# Substitutions at an antibody interface with a Mucilaginibacter PH domain protein

The target is a PH domain-containing protein from Mucilaginibacter, and the sequence shown may be a single domain of it. The site is largely helical, with contributions from strands and loops, and the binder is an antibody Fv.

Target sequence: MAITAKRIPLVLKYFGESASEGAYTKIITEDNKHEYEELLHYLQSDEIPLIVCRLNTGDWTLLTTHRVLSMNSEGLRIMNHAELTYCDVDRKWEIANRARSLADFSKIVLRDVNNKTFTLTIEKGYPMGGFLNALSFIQGLFPKEK

Starting Fv: VH: QVQLQESGAEVMKPGASVKISCKATGYKFTSYKIEWMKQRPGGGLEYIGEIRPLTGLVYYNEKFKGKATFTADTSSNTAYMQLSSLTSEDSAVYYCAREDLLSDYWGQGTTLTVSS VL: DIELTQSPATLSVTPGDSVSLSCRASQSVDDYLHWYQQKSHEPPRLLIKYAKYLLSGIPSRFSGSGSGTDFTLSINSVETEDFGMYFCGQRFNQPFTFGGGTKLEIK

Co-folded model of the target and the binder:
Amino acid sequence: MAITAKRIPLVLKYFGESASEGAYTKIITEDNKHEYEELLHYLQSDEIPLIVCRLNTGDWTLLTTHRVLSMNSEGLRIMNHAELTYCDVDRKWEIANRARSLADFSKIVLRDVNNKTFTLTIEKGYPMGGFLNALSFIQGLFPKEK
Amino acid sequence: QVQLQESGAEVMKPGASVKISCKATGYKFTSYKIEWMKQRPGGGLEYIGEIRPLTGLVYYNEKFKGKATFTADTSSNTAYMQLSSLTSEDSAVYYCAREDLLSDYWGQGTTLTVSS
Amino acid sequence: DIELTQSPATLSVTPGDSVSLSCRASQSVDDYLHWYQQKSHEPPRLLIKYAKYLLSGIPSRFSGSGSGTDFTLSINSVETEDFGMYFCGQRFNQPFTFGGGTKLEIK
């Protein structure tokens, strides 16, 4: 199941639009998508990329109409929107790493319908908050029957 | 500085509905979720669920689905919980709360008494 | 739902005693276990998050340990302000759940 075209603007609104972009976190547009061709090769033909956080070539997160894709040293992790049951700040990680405020947060934990979890690393500050807000909205779009 | 102020105690008849408010001050209301808890006489605590005020995303403990309804008004920085079809089992103290990283904030509690 | 069992139900002590309160989960909650204190006529107050992280302003005589299913809250040299109810709560899975509580009372 996918986010419909009419809902894409709402996802971007909850992200915070340009106000939540950063050095590494961008809304993907026709003008900039060529910068992310290596990431976009993971996508299905009808899948539209929406927001990317690329910290480096091996550490990135891509939000699309269908799923969240996350690459790091552990490999590619994927969360289909229809399977997302929980998303929040990874507070356990943040406490263990001595974060003191929202401005320091960079970790989002995701949980699926099978209670499997993984953690995203997002550029701290407005990009992190925006990414979490977008995911919160998406989670609400796809009720789970489990 | 952060404060959650709940509405006052309520005495209600069975079958009625009640709406408890939780007014937030001292922080950006839309940046944190609001959780709701029930505490019956004898001390037992139950998590009812939560709301994210910015997006309206709710989670309800299955035990309270159909009983509790959460809303939030971002213009007044107030979260609400409505309890419907009241019975004596709904008599309890109800708390709203906001968790932070190394602190938490609880409202003072709203005592609900349901009696005929 | 994950059930939390606290023991003992009541613990009667003299100020200066050191005590341990137990919380056992029906399944693993990893480290996602919090400890709360509640005094009469007050809301609960979070003491410890994620088994061992002491919240701001909580005295260092409080400490927590454990992971998985067995957790302990320790109070080294109980002070008179420590008497009241203590709850554990798990944040591993929704619905979040609480233990039944341990009452710490003066002997």

All structures and outcomes here are computed predictions, with no affinity measurements behind them. Binder residues carry HC for heavy chain or LC for light chain, and residues without either label belong to the target. Numbering is sequential along each chain rather than by an antibody scheme. Each mutant is made from and compared with the reference, the best design so far.

## The CDR3 loops and the light-chain face

Mutant 1 puts tyrosine in place of HC Leu102, which rests against Ile95. The substitution is predicted to be strongly beneficial, and the mutant becomes the reference. Tyrosine keeps the Ile95 contact and adds a hydrogen bond to the backbone of Ala99. The gain probably comes from combining a ring that covers nonpolar surface with a polar group that reaches the neighboring loop.

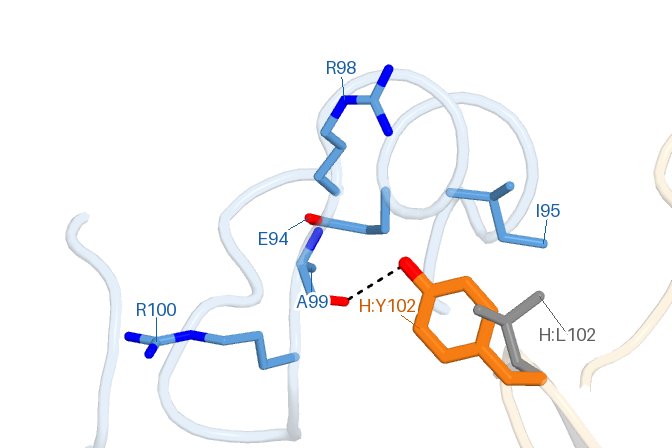
Tyrosine in place of HC Leu102 near target Ile95 and Ala99, with the old side chain gray, the new one orange and target residues blue. Throughout, dashed lines are the polar contacts of just the one model drawn; only those that persist from model to model count as bonds in the text.

Mutant 2 has arginine in place of LC Tyr32, whose ring lies against target Lys92. It is predicted to be strongly deleterious. No reliable binding arrangement emerges, plausibly because a positive charge now faces the positive lysine.

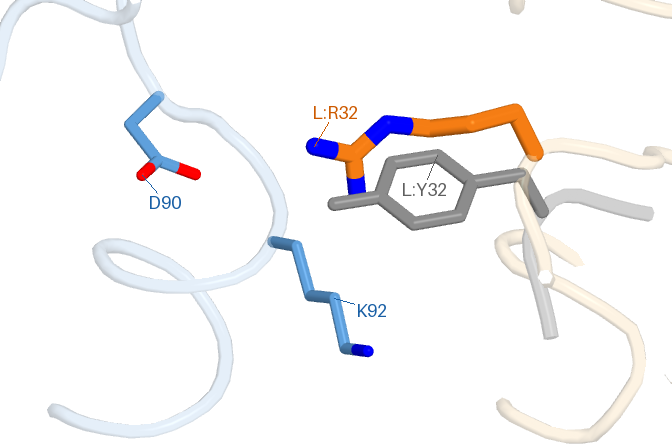
Arginine in place of LC Tyr32, with target Asp90 and Lys92.

Mutant 3 combines lysine in place of LC Phe92 with leucine in place of LC Asn93. The phenylalanine hydrogen-bonds through its backbone to Arg111, while the asparagine only grazes Arg111 and Asn115. The pair is predicted to be beneficial and is carried forward. The backbone bond survives, leucine settles against Arg111 and Asn115, and LC Lys49 eases away from Ile95. Closer packing by leucine is a likely reason, though neither substitution is tested alone.

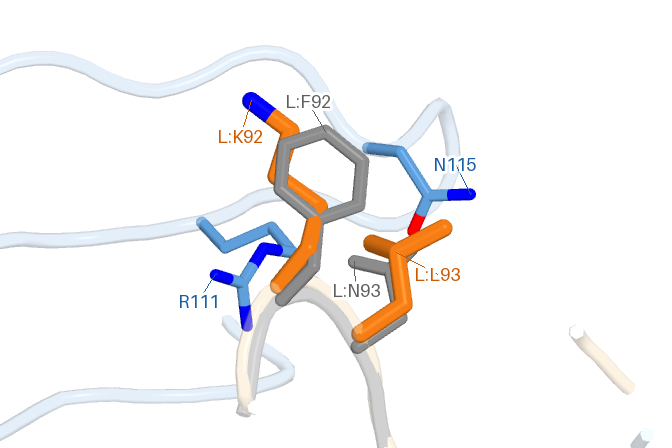
Lysine in place of LC Phe92 and leucine in place of LC Asn93, with target Arg111 and Asn115.

Mutant 4 puts phenylalanine in place of LC Lys49, a framework residue that now just brushes Arg91 and Ile95. The change is predicted to be strongly deleterious. The ring gains contact with Ile95, but HC Leu101 loses Glu94 and HC Lys33 no longer sits near Arg91. The interface may shift to fit the ring, although these contacts do not explain so large a penalty.

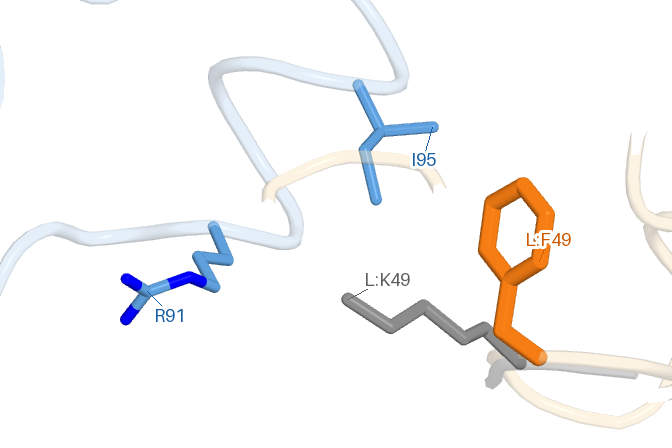
Phenylalanine in place of LC Lys49, with target Arg91 and Ile95.

## The heavy-chain loops

Mutant 5 has aspartate in place of HC Ser31, which has only a glancing contact with target Leu102. It is predicted to be neutral, so serine stays. Aspartate meets that leucine more fully and LC Lys49 regains Ile95, but a carboxylate probably earns little against a hydrocarbon side chain.

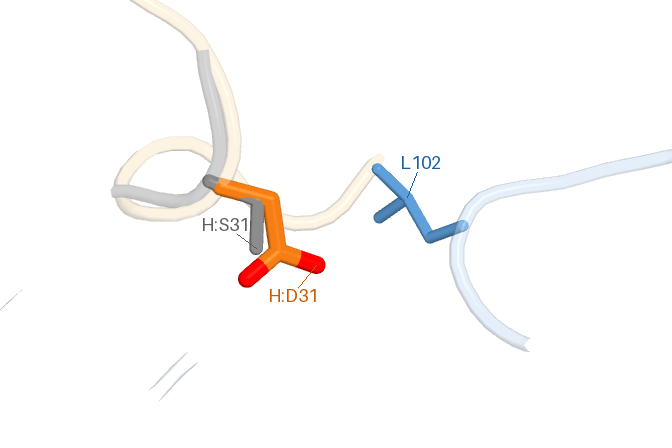
Aspartate in place of HC Ser31, with target Leu102.

Mutant 6 puts lysine in place of HC Leu101 and arginine in place of HC Tyr102. The leucine nestles among Arg91, Glu94, Ile95, Ala99 and Phe105, and the tyrosine touches Ile95 and Ala99, bonding to the latter's backbone. Together the substitutions are predicted to be strongly deleterious. The complex cannot be modelled with confidence. Positive charges probably suit this partly nonpolar patch poorly, especially beside Arg91.

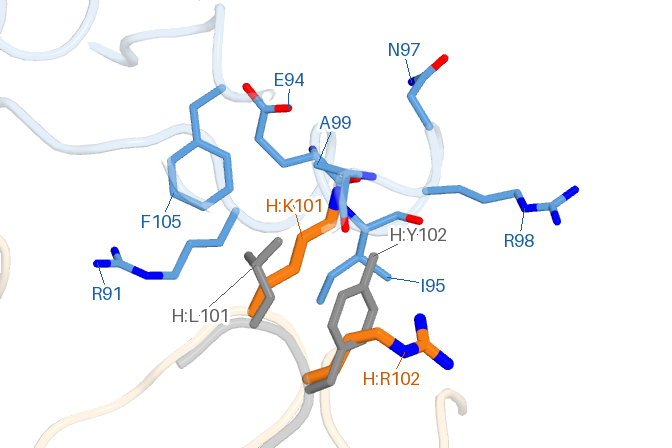
Lysine in place of HC Leu101 and arginine in place of HC Tyr102, overlaid on the reference pose with target Arg91, Ile95, Ala99 and Phe105.

Mutant 7 has valine in place of HC Thr55 and phenylalanine in place of HC Leu57. The threonine touches Tyr14, Ser136 and Phe137 and hydrogen-bonds to Ser136, while the leucine meets Ser136 and Gln139. This mutant is predicted to be beneficial and becomes the reference. Valine keeps threonine's neighbors and adds Asn133, phenylalanine lies over Gln139 and Gly140, and HC Arg52 now supplies a hydrogen bond to Ser136. The pair seems to improve nonpolar fit along the helix while leaving the serine a partner.

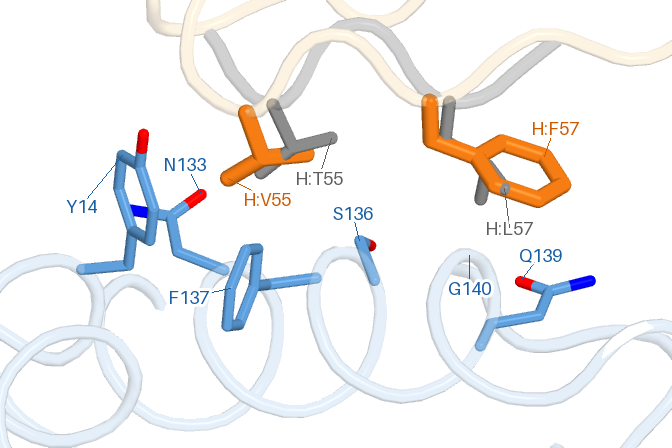
Valine in place of HC Thr55 and phenylalanine in place of HC Leu57, with target Tyr14, Asn133, Ser136, Phe137, Gln139 and Gly140.

Mutant 8 puts glutamine in place of HC Arg52 and isoleucine in place of HC Leu101. The arginine forms a salt bridge with Asp88 and hydrogen bonds to Ser136 and the Cys87 backbone, and the leucine fills the patch around Ile95 and Phe105. The combination is predicted to be deleterious. Glutamine only skims Asn133 and Ser136, isoleucine misses Ile95, and HC Val55 loses Asn133. HC Lys33 picks up the Cys87 bond, apparently too little compensation. Either substitution could be responsible.

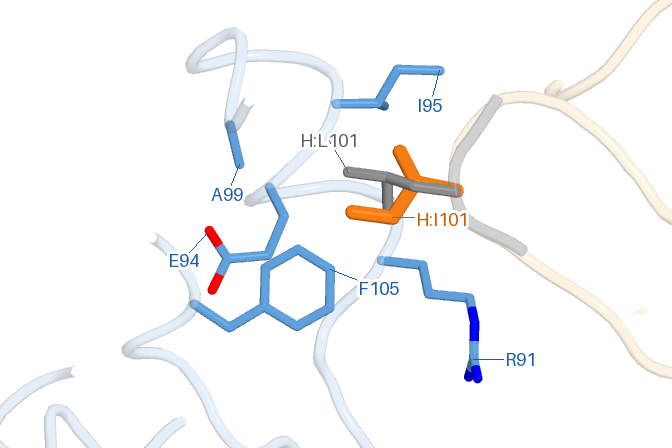
Isoleucine in place of HC Leu101, with target Arg91, Glu94, Ile95, Ala99 and Phe105.

## Around target Ile95 and Tyr14

Mutant 9 has valine in place of HC Leu54, which touches Tyr14 and Asn133, and glutamate in place of LC Tyr50, which spans target Arg91, Lys92 and Ile95. It is predicted to be strongly deleterious, and its placement on the target is uncertain. Glutamate complements the nearby charges but probably cannot replace a ring's broad contact. The shorter valine may also contribute.

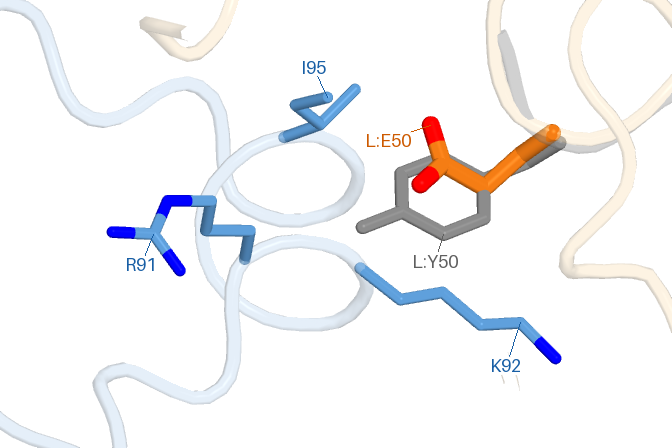
Glutamate in place of LC Tyr50, overlaid on the reference pose with target Arg91, Lys92 and Ile95.

Mutant 10 changes the same ring, with proline in place of LC Tyr50, and adds glutamine in place of LC Phe96, which scarcely reaches Tyr86. The pair is predicted to be strongly deleterious. With no dependable complex to inspect, lost aromatic packing and altered loop shape are only possible explanations.

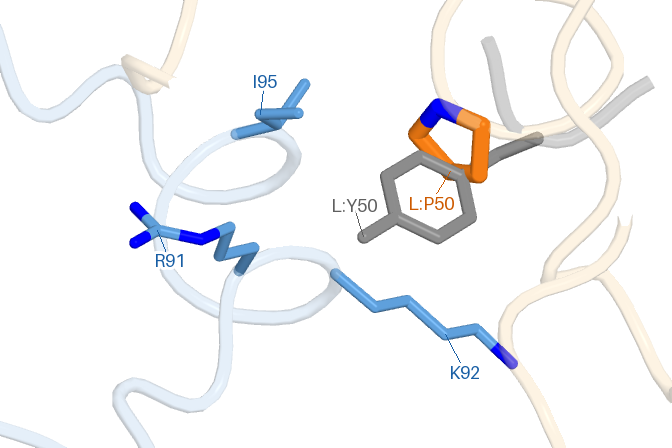
Proline in place of LC Tyr50, with target Arg91, Lys92 and Ile95.

Mutant 11 puts methionine in place of HC Leu54, beside Tyr14 and Asn133, and arginine in place of HC Leu101, in the Ile95 and Phe105 patch. This is predicted to be strongly deleterious, and the binding geometry is unresolved. As in mutant 6, a positive charge at HC position 101 is a suspect, but the effect of methionine cannot be separated from it.

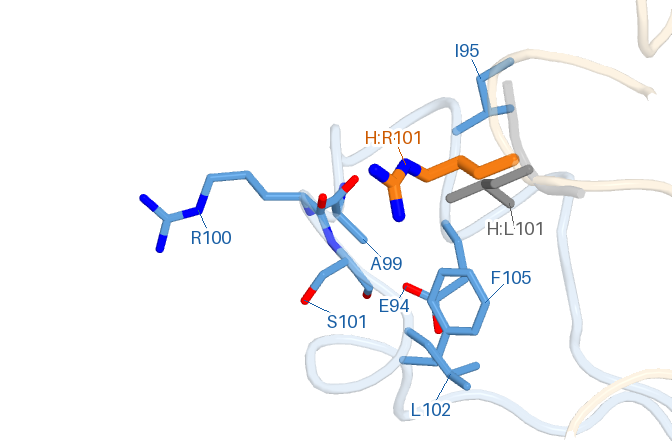
Arginine in place of HC Leu101, with target Glu94, Ile95, Ala99 and Phe105.

## The CDR1 and CDR2 loops and their neighbors

Mutant 12 has threonine in place of HC Tyr32, which leans on target Leu102, and tyrosine in place of HC Val55, which meets Tyr14, Asn133, Ser136 and Phe137. It is predicted to be strongly deleterious. The new tyrosine hydrogen-bonds to Ser136 and the backbones of Ser136 and Phe137 but loses Asn133, and threonine makes no lasting target contact. HC Arg52 also loses its Ser136 bond, and HC Phe57 leaves Gln139. These losses appear to outweigh the new hydrogen bonds.

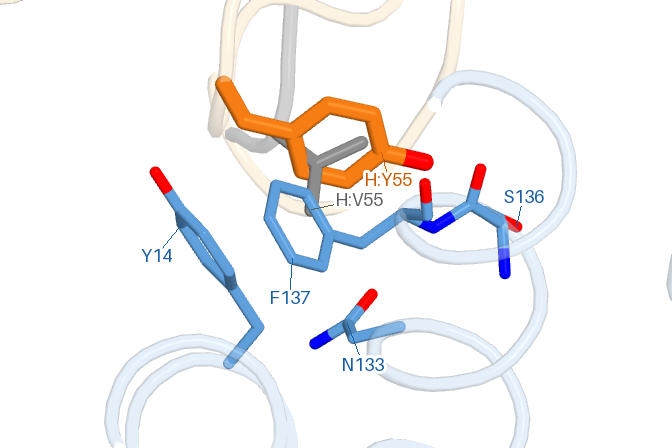
Tyrosine in place of HC Val55, with target Tyr14, Asn133, Ser136 and Phe137.

Mutant 13 puts serine in place of HC Tyr32, the neighbor of target Leu102, and lysine in place of LC Asp31, the salt-bridge partner of target Lys92. The pair is predicted to be strongly deleterious and gives no trustworthy pose. Charge reversal probably turns attraction into repulsion, and removing the ring may add to the cost.

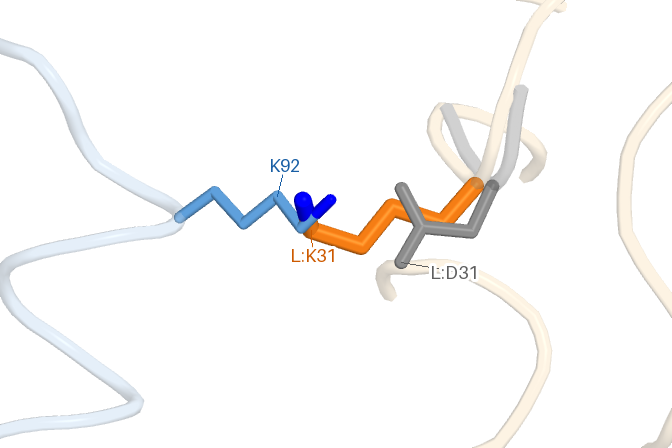
Lysine in place of LC Asp31, overlaid on the reference pose with target Lys92.

Mutant 14 has isoleucine in place of HC Phe57, which covers Gln139 and Gly140, and leucine in place of HC Tyr102, which touches Ile95 and bonds to Ala99. The result is predicted to be strongly deleterious. Isoleucine retains only Gly140, leucine retains only Ile95, and HC Val55 loses Asn133 and Ser136. Mutant 1 suggests that giving up the tyrosine explains much of the decline.

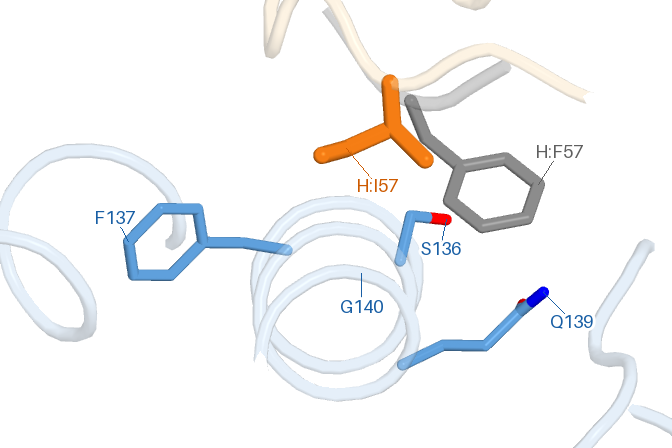
Isoleucine in place of HC Phe57, with target Ser136, Phe137, Gln139 and Gly140.

Mutant 15 puts tryptophan in place of HC Phe57, over Gln139 and Gly140, and histidine in place of LC Tyr32, against target Lys92. These substitutions are predicted to be deleterious. Tryptophan loses Gly140, histidine hardly reaches the lysine, and HC Val55 loses Asn133. Both replacements are aromatic, so ring size and shape seem to matter at one or both positions.

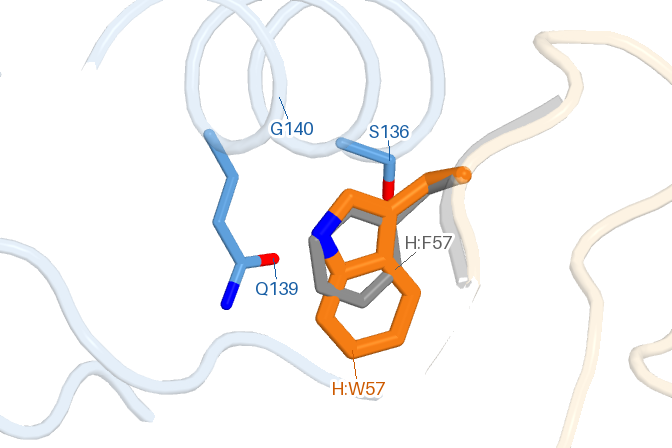
Tryptophan in place of HC Phe57, with target Ser136, Gln139 and Gly140.

Mutant 16 pairs isoleucine in place of HC Phe57, at that same helical surface, with lysine in place of LC Tyr53, which rests on Ile95. It is predicted to be deleterious. Isoleucine again keeps Gly140 without Gln139, and lysine makes only faint contact with Ile95. Thinner packing at either site could account for the result.

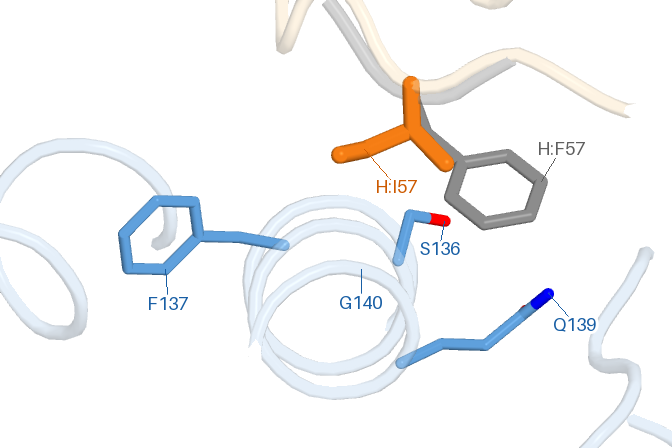
Isoleucine in place of HC Phe57, beside target Gln139 and Gly140.

Mutant 17 has threonine in place of HC Ser31, at the edge of target Leu102, and phenylalanine in place of LC Tyr50, across target Arg91, Lys92 and Ile95. The pair is predicted to be neutral and is not kept. Threonine contacts the leucine more closely, phenylalanine preserves the ring's contacts, and LC Lys49 comes near the like-charged Arg91. The tyrosine hydroxyl looks dispensable, unless opposing effects cancel.

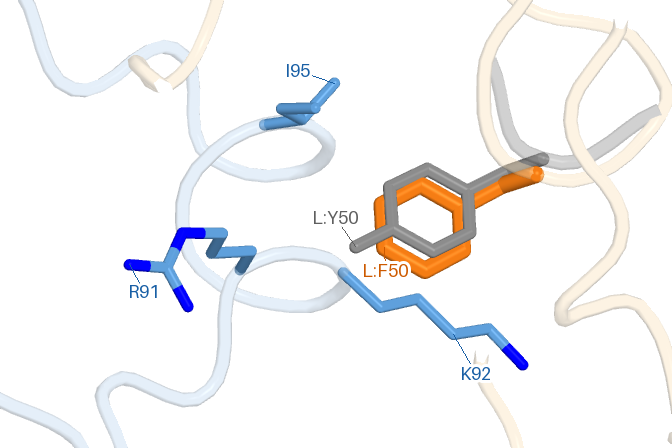
Phenylalanine in place of LC Tyr50, with target Arg91, Lys92 and Ile95.

## The whole interface

The best design is mutant 7, carrying HC Val55, HC Phe57, HC Tyr102, LC Lys92 and LC Leu93. Relative to the start, this set is predicted to be strongly beneficial, and its interface is modelled with confidence.

Final Fv: VH: QVQLQESGAEVMKPGASVKISCKATGYKFTSYKIEWMKQRPGGGLEYIGEIRPLVGFVYYNEKFKGKATFTADTSSNTAYMQLSSLTSEDSAVYYCAREDLYSDYWGQGTTLTVSS VL: DIELTQSPATLSVTPGDSVSLSCRASQSVDDYLHWYQQKSHEPPRLLIKYAKYLLSGIPSRFSGSGSGTDFTLSINSVETEDFGMYFCGQRKLQPFTFGGGTKLEIK

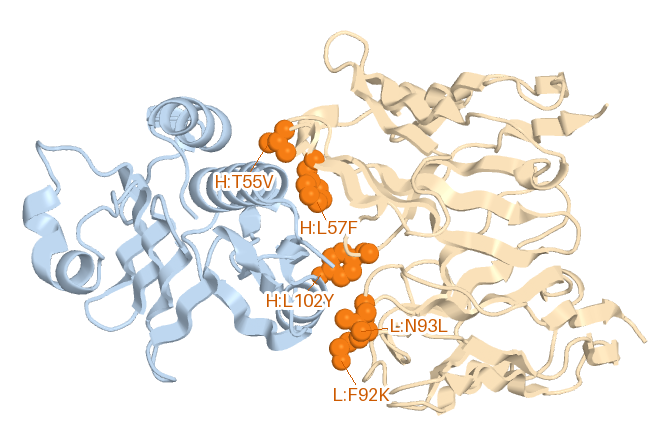
The final complex, with the target pale blue, the binder pale orange and side chains that differ from the start shown as orange spheres.

The predictions favor nonpolar and aromatic cover around target Ile95: HC Leu101, a ring at LC position 50, LC Tyr53 and, most clearly, HC Tyr102 with its bond to the Ala99 backbone. Near Tyr14 and the helix from Asn133 to Gly140, they favor HC Leu54, compact HC Val55 and flat HC Phe57. Elsewhere, HC Tyr32 covers target Leu102, and LC Leu93 meets Arg111 and Asn115.

The favored charges are complementary, with HC Lys33 and HC Arg52 facing Asp88, and LC Asp31 facing target Lys92 alongside the ring of LC Tyr32. The predictions disfavor positive side chains at LC positions 31 and 32 or HC positions 101 and 102, phenylalanine at LC position 49, and new contacts gained at the expense of existing packing. Many of these preferences come from paired substitutions, so they are firmer for the combinations than for any single residue.